Interviewer: What surface of the target does this binder cover?

Designer: A mostly helical face of a COX assembly mitochondrial protein from flowering plants, with a nonpolar center and polar edges. The binder is a 78-residue minibinder.

Interviewer: Here is the target: MEEVGRDRTGCENLQRALSECHQRFGPGATRDAACRHLNRALAECLVSFVCPEESEAVRTLCGSGGTRLKRSQCQQAQLSLSVCISSHQPD

And the starting binder: SAERERKKKALHEMRERTARLFIKIFLPPSIVRGAEAGGASLSPAELKRYESMRELMLDVAKTVLTDLPGEEAAELLA

This is the structural model for those sequences.
Amino acid sequence: MEEVGRDRTGCENLQRALSECHQRFGPGATRDAACRHLNRALAECLVSFVCPEESEAVRTLCGSGGTRLKRSQCQQAQLSLSVCISSHQPD
Amino acid sequence: SAERERKKKALHEMRERTARLFIKIFLPPSIVRGAEAGGASLSPAELKRYESMRELMLDVAKTVLTDLPGEEAAELLA
């Protein structure tokens, strides 16, 4: 009921999909490999929720190959994301 | 070295903090508080729900800290 109309787009579906993937495989390297794409998708979704500006910068600056400037900007965006995540309080 | 082992411990603590942040997005606060208090107040189903979510979110938090923001930055923190 509270979940209806709230746009958490994909994070709940991704969480369920990853949970189902974990149920299909026991813990270990096989599960890690088989579920990796869902794990990364959920990680990206949750990071976008927690650190939206930093996540957007990484997506924009790290999604195109090419120039030395673009690679430097990507690295700066990645550091900013790491700082934002590290500074978050779980309260 | 001993310094590197201490940095690995710090990274694991960050991973647990990050996982707790993600757990709170998906689970009711009463389940999270009850589990962190030792679980005596939780039904077996609630405990299983928490432990399953915690396992999942520890894996996701590892990805967040080591893969998404930059492998070199994560390595320096380890």

How do they meet?

Designer: The binder's first helix lays L21, F22, I25 and F26 along a patch that includes target L46, F49 and V50. Its third helix sets L56, V60 and V64 along target L18, L42, A43 and V47. All structures and outcomes here come from computer modelling of the interface, not from measurement.

Interviewer: The first mutant of the binder has K to V at position 24, V to K at 64 and G to N at 70. What happens?

Designer: It ranks far lower than the start, and cannot be placed reliably on the target. Binder V64 normally nestles among target A43, V47 and I85. Burying a lysine's charge there is a plausible cause, though three mutations arrive together.

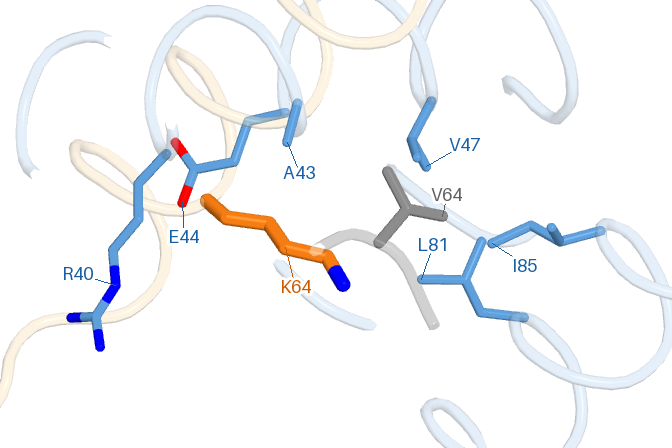
V to K at 64, overlaid on the earlier pose near target A43, V47 and I85, with the old side chain gray, the new one orange and target residues blue. Dashes in these pictures mark polar contacts in a single prediction; the text follows the consensus of the predictions, so the two can differ.

Interviewer: What about L to D at position 21, F to A at 22 and L to R at 77?

Designer: That is computed to be strongly unfavorable, again without a dependable pose. Binder L21 covers target V50 and H88, and F22 covers target L46. Aspartate and alanine probably strip away that greasy cover.

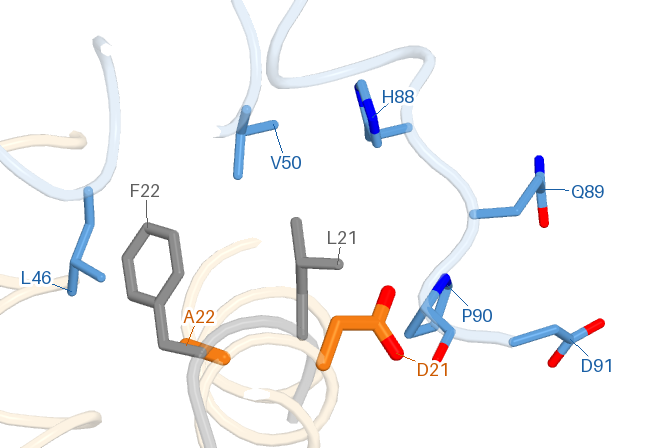
L to D at 21 and F to A at 22, overlaid on the earlier pose near target L46, V50 and H88.

Interviewer: And F to Y at position 22, K to R at 24 and L to F at 56?

Designer: The mutant ranks far lower. All three positions keep their partners, so their contacts explain little. Nearby, binder M53 leaves target Q15 and binder E55 loses its salt bridge to target R31.

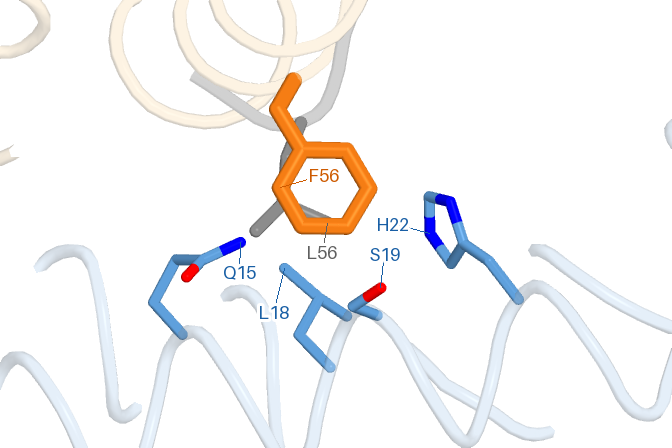
L to F at 56, with target Q15, L18, S19 and H22.

Interviewer: Suppose L to F at position 56 comes with D to S at 59 and L to A at 68.

Designer: The result is strongly unfavorable, and the binder shifts. Its S59 hydrogen-bonds to target N39, but F56 loses target Q15 and L18, and A68 gives up target A43 and E44. The ring may fit less well than leucine.

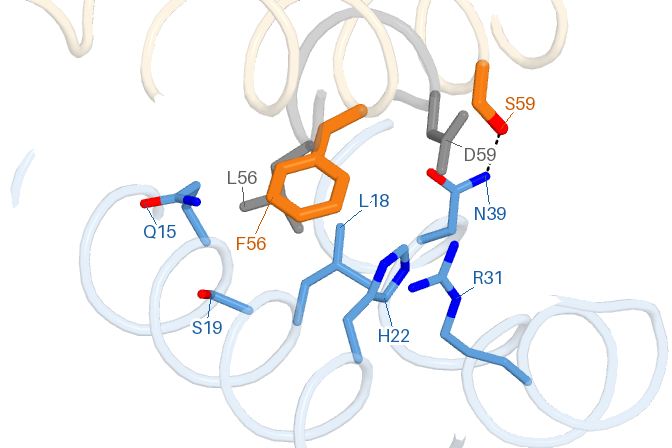
L to F at 56 and D to S at 59, with target Q15, L18, H22 and N39.

Interviewer: How about M to Q at position 14, R to W at 20 and D to T at 59?

Designer: This ranks higher and becomes the current lead. Binder T59 adds a hydrogen bond to target N39 and removes a negative charge near target D32, while binder T18 gains a bond to target Q89. Either might help. Binder Q14 only grazes target S86, and W20 has no lasting partner.

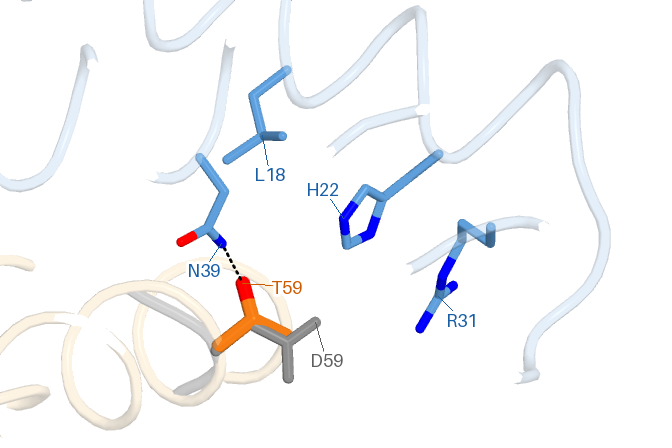
D to T at 59, with target H22, R31 and N39.

Interviewer: From there, L to I at position 21, L to F at 56 and D to Q at 67?

Designer: It ranks lower than the current lead. Binder I21 keeps its neighbors, but F56 loses target L18, and neutral Q67 cannot maintain aspartate's salt bridge to target R40.

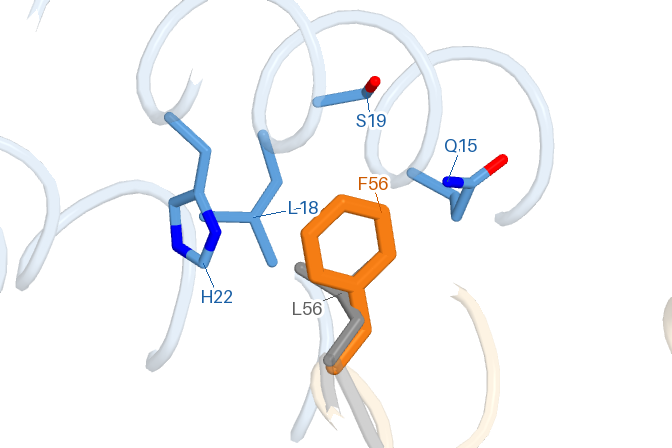
L to F at 56, beside target Q15, L18, S19 and H22.

Interviewer: Next is F to H at position 26, L to E at 56 and V to L at 64.

Designer: The combination is computed to be very unfavorable. Binder H26 keeps target L46 but loses C11, E12 and Q15. Binder E56 hydrogen-bonds to target Q15 and S19 while leaving L18 and H22, and binder L64 retains valine's contacts. The new bonds apparently cannot repay the lost packing.

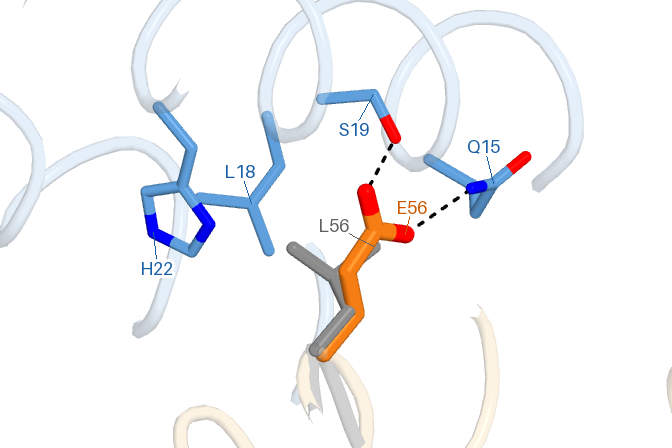
L to E at 56, with target Q15, L18, S19 and H22.

Interviewer: What of R to K at position 49, M to L at 53 and T to A at 59?

Designer: The ranking is about level, so the current lead stays. Binder residue 49 remains out of contact, and L53 meets target Q15 as methionine does. Binder A59 keeps only the backbone bond to target N39, suggesting that threonine's hydroxyl is dispensable.

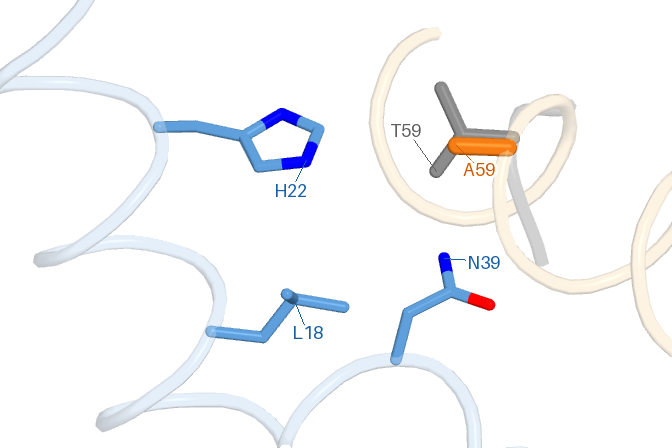
T to A at 59, with target L18, H22 and N39.

Interviewer: And R to N at position 17, M to Y at 53 and L to W at 56?

Designer: That mutant ranks much lower. Binder N17 still meets target Q89, and Y53 and W56 gain hydrogen bonds to target Q15 and H22. But W56 loses target Q15 and L18, and binder T59 parts from target N39, perhaps because the big rings disturb the helix's seating.

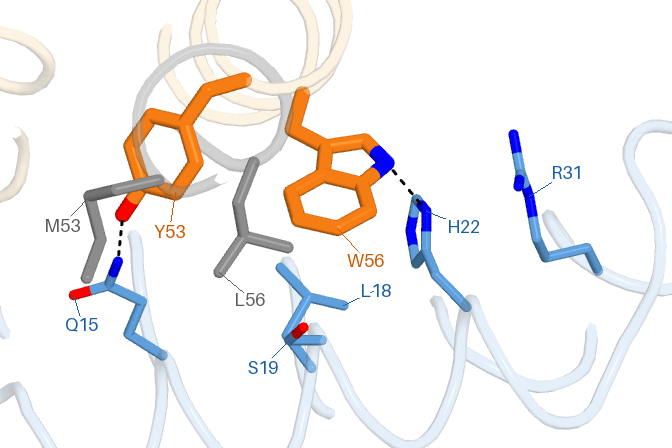
L to W at 56 and M to Y at 53, with target Q15, L18 and H22.

Interviewer: Then R to H at position 17, L to S at 56 and V to L at 60?

Designer: It is computed to be highly unfavorable. Binder H17 leaves target Q89, and S56, probably too short, loses all steady contact. Binder L60 extends to target N39, while binder T59 loses its bonds to that residue.

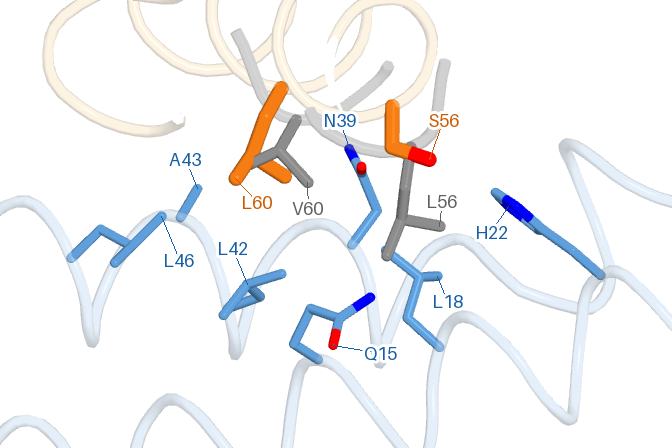
V to L at 60 and L to S at 56, with target L18, N39, L42 and A43.

Interviewer: Take M to D at position 57, T to V at 63 and D to F at 67.

Designer: This ranks far lower, with no trustworthy pose. The mutations remove the groups through which binder T63 bonds to target N39 and binder D67 pairs with target R40. They also put a charge near target L42 and L46. Any of these could be costly.

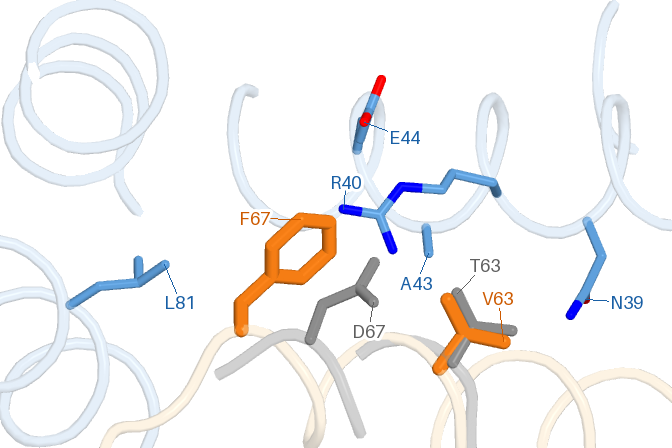
D to F at 67 and T to V at 63, with target N39, R40 and A43.

Interviewer: What about F to I at position 26, V to H at 60 and V to Y at 64?

Designer: Strongly unfavorable, and the placement is uncertain. The binder's two valines face target A43 and its nonpolar neighbors, where rings may not fit. Isoleucine also lacks the reach of binder F26.

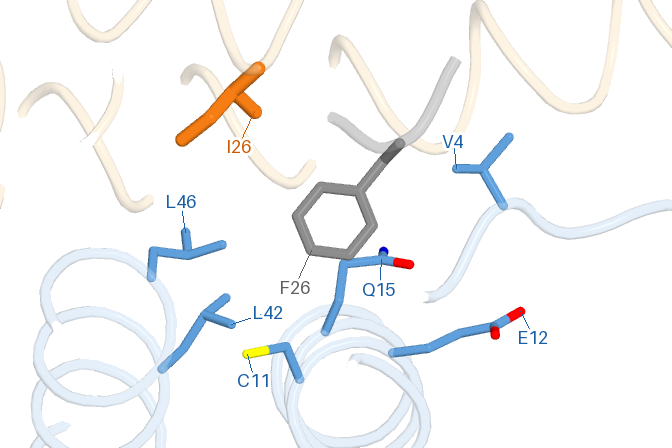
F to I at 26, overlaid on the earlier pose near target C11, E12, Q15 and L46.

Interviewer: Now W to R at position 20, K to F at 24 and T to D at 59?

Designer: These are computed to be favorable, and all three carry forward in the current lead. The restored binder R20 hydrogen-bonds to the backbone of target P90 and D91, and F24 rests against target P90, as aromatic rings often do with proline. Binder D59 loses its bonds to target N39, so the gain probably comes from the first helix.

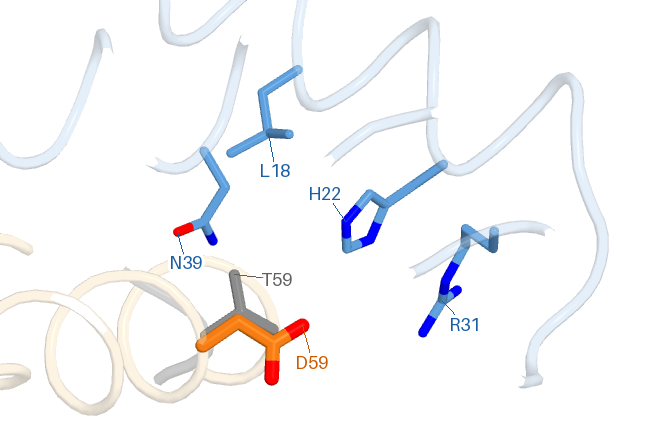
T to D at 59, with target H22, R31 and N39.

Interviewer: How does it take F to M at position 22, I to Y at 25 and L to F at 56?

Designer: The mutant ranks far lower and has no credible pose. In the current lead, binder F22 and I25 share target L46, and I25 also meets target F49. Reshaping both along with binder L56 may unsettle both helices.

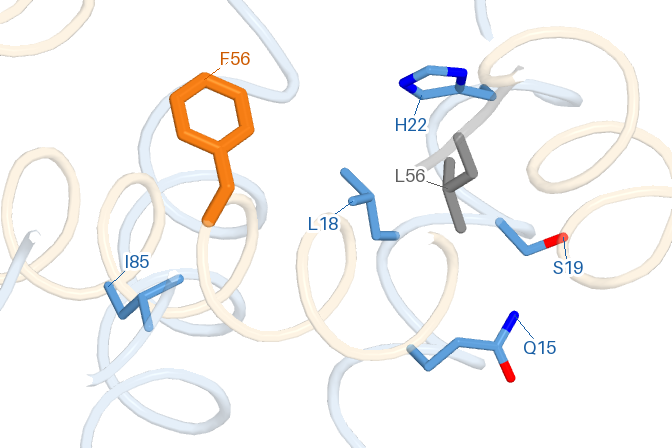
L to F at 56, overlaid on the earlier pose near target Q15, L18, S19 and H22.

Interviewer: And F to M at position 22 with F to V at 26 and L to R at 68?

Designer: That is very unfavorable too. Binder M22 still meets target L46, and residue 68 stays marginal. The clearest loss is at binder V26, which keeps only target Q15, abandoning C11, E12 and L46.

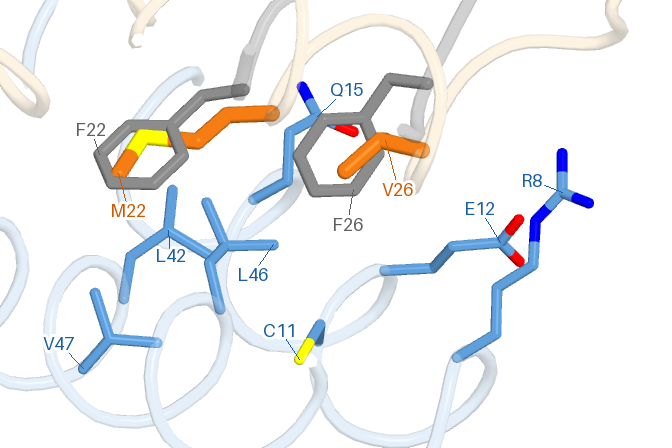
F to V at 26 and F to M at 22, with target C11, E12, Q15 and L46.

Interviewer: Consider R to A at position 20, F to Q at 26 and L to M at 56.

Designer: It ranks much lower, with no reliable placement. Alanine cannot make arginine's bonds to the target's tail, and glutamine replaces a broad nonpolar ring. With those alongside, methionine's own effect is unknown.

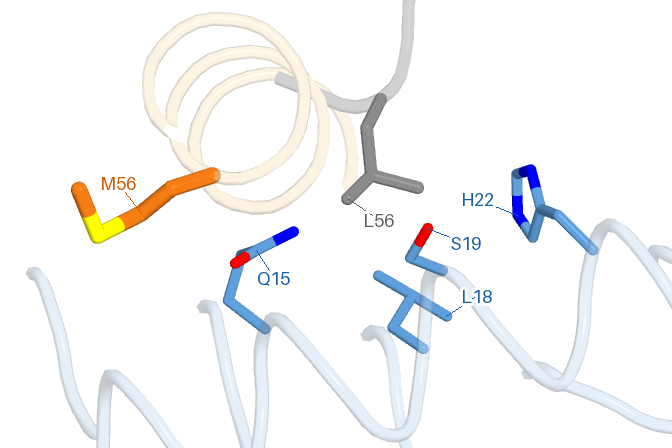
L to M at 56, overlaid on the earlier pose near target Q15, L18, S19 and H22.

Interviewer: What about E to D at position 55, L to E at 56 and P to S at 69?

Designer: The set is computed to be strongly unfavorable, leaving the pose unresolved. Binder E55 only skims target R31, and binder P69 lies against target Q78. The likelier problem is exchanging the well-packed leucine for a charge beside target L18.

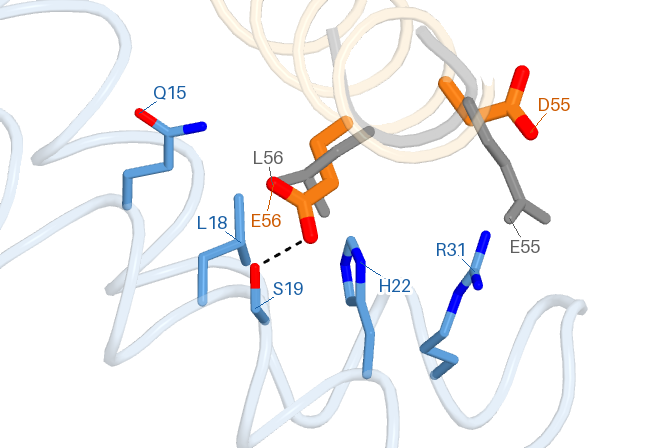
L to E at 56 and E to D at 55, with target L18, H22 and R31.

Interviewer: And D to S at position 59, T to I at 66 and P to F at 69?

Designer: This ranks higher and takes over as the current lead. Binder S59 hydrogen-bonds to target N39, F69 lies against target S82 instead of Q78, and binder M57 settles onto target L46. Binder I66 has no steady partner. Serine at 59 also appears in an earlier, poorly ranked mutant, so it is no guarantee.

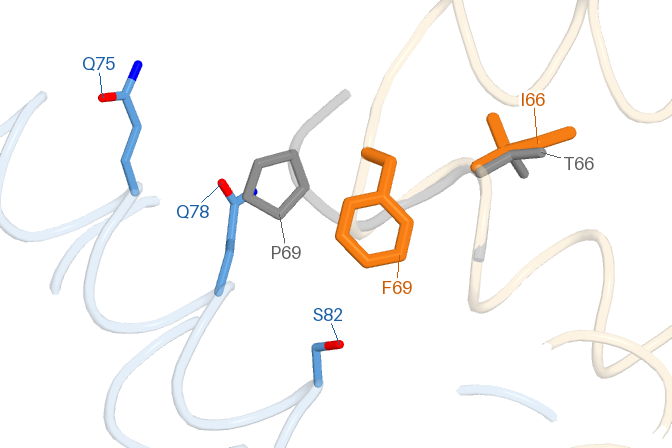
P to F at 69 and T to I at 66, with target Q75, Q78 and S82.

Interviewer: How about K to M at position 7, S to E at 30 and S to D at 59?

Designer: The ranking is essentially unchanged, so the current lead stays. Binder residues 7 and 30 remain out of contact. Binder D59 trades the bond to target N39 for a salt bridge to target R31, seemingly an even exchange.

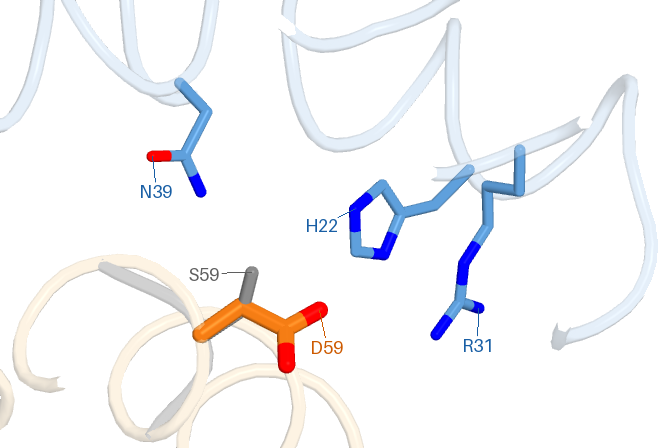
S to D at 59, with target H22, R31 and N39.

Interviewer: Which design is best overall?

Designer: The current lead, which ranks far higher than the start and has a confidently predicted interface. It differs by Q14, F24, S59, I66 and F69: SAERERKKKALHEQRERTARLFIFIFLPPSIVRGAEAGGASLSPAELKRYESMRELMLSVAKTVLIDLFGEEAAELLA

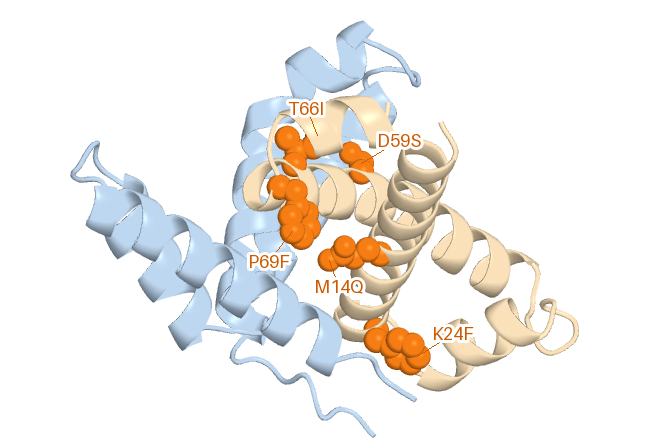
The final complex, target pale blue and binder pale orange, with side chains that differ from the start as orange spheres.

Interviewer: So what does this target want from a binder?

Designer: The predictions favor a close-fitting nonpolar core: binder L21, F22, I25 and F26 over the patch around target L46, leucine at 56 against target L18 and H22, and compact valines at 60 and 64 beside target A43. Every mutant altering F26 or L56 ranks lower, although none changes either alone.

At the edges, they favor binder R20 and F24 at target P90, T63 bonding to target N39, D67 paired with target R40, and F69 by target S82. Binder position 59 appears to tolerate several small side chains. The things to avoid are charges in the core, a smaller side chain at 26, rings at 56, 60 or 64, and trading nonpolar packing for extra hydrogen bonds.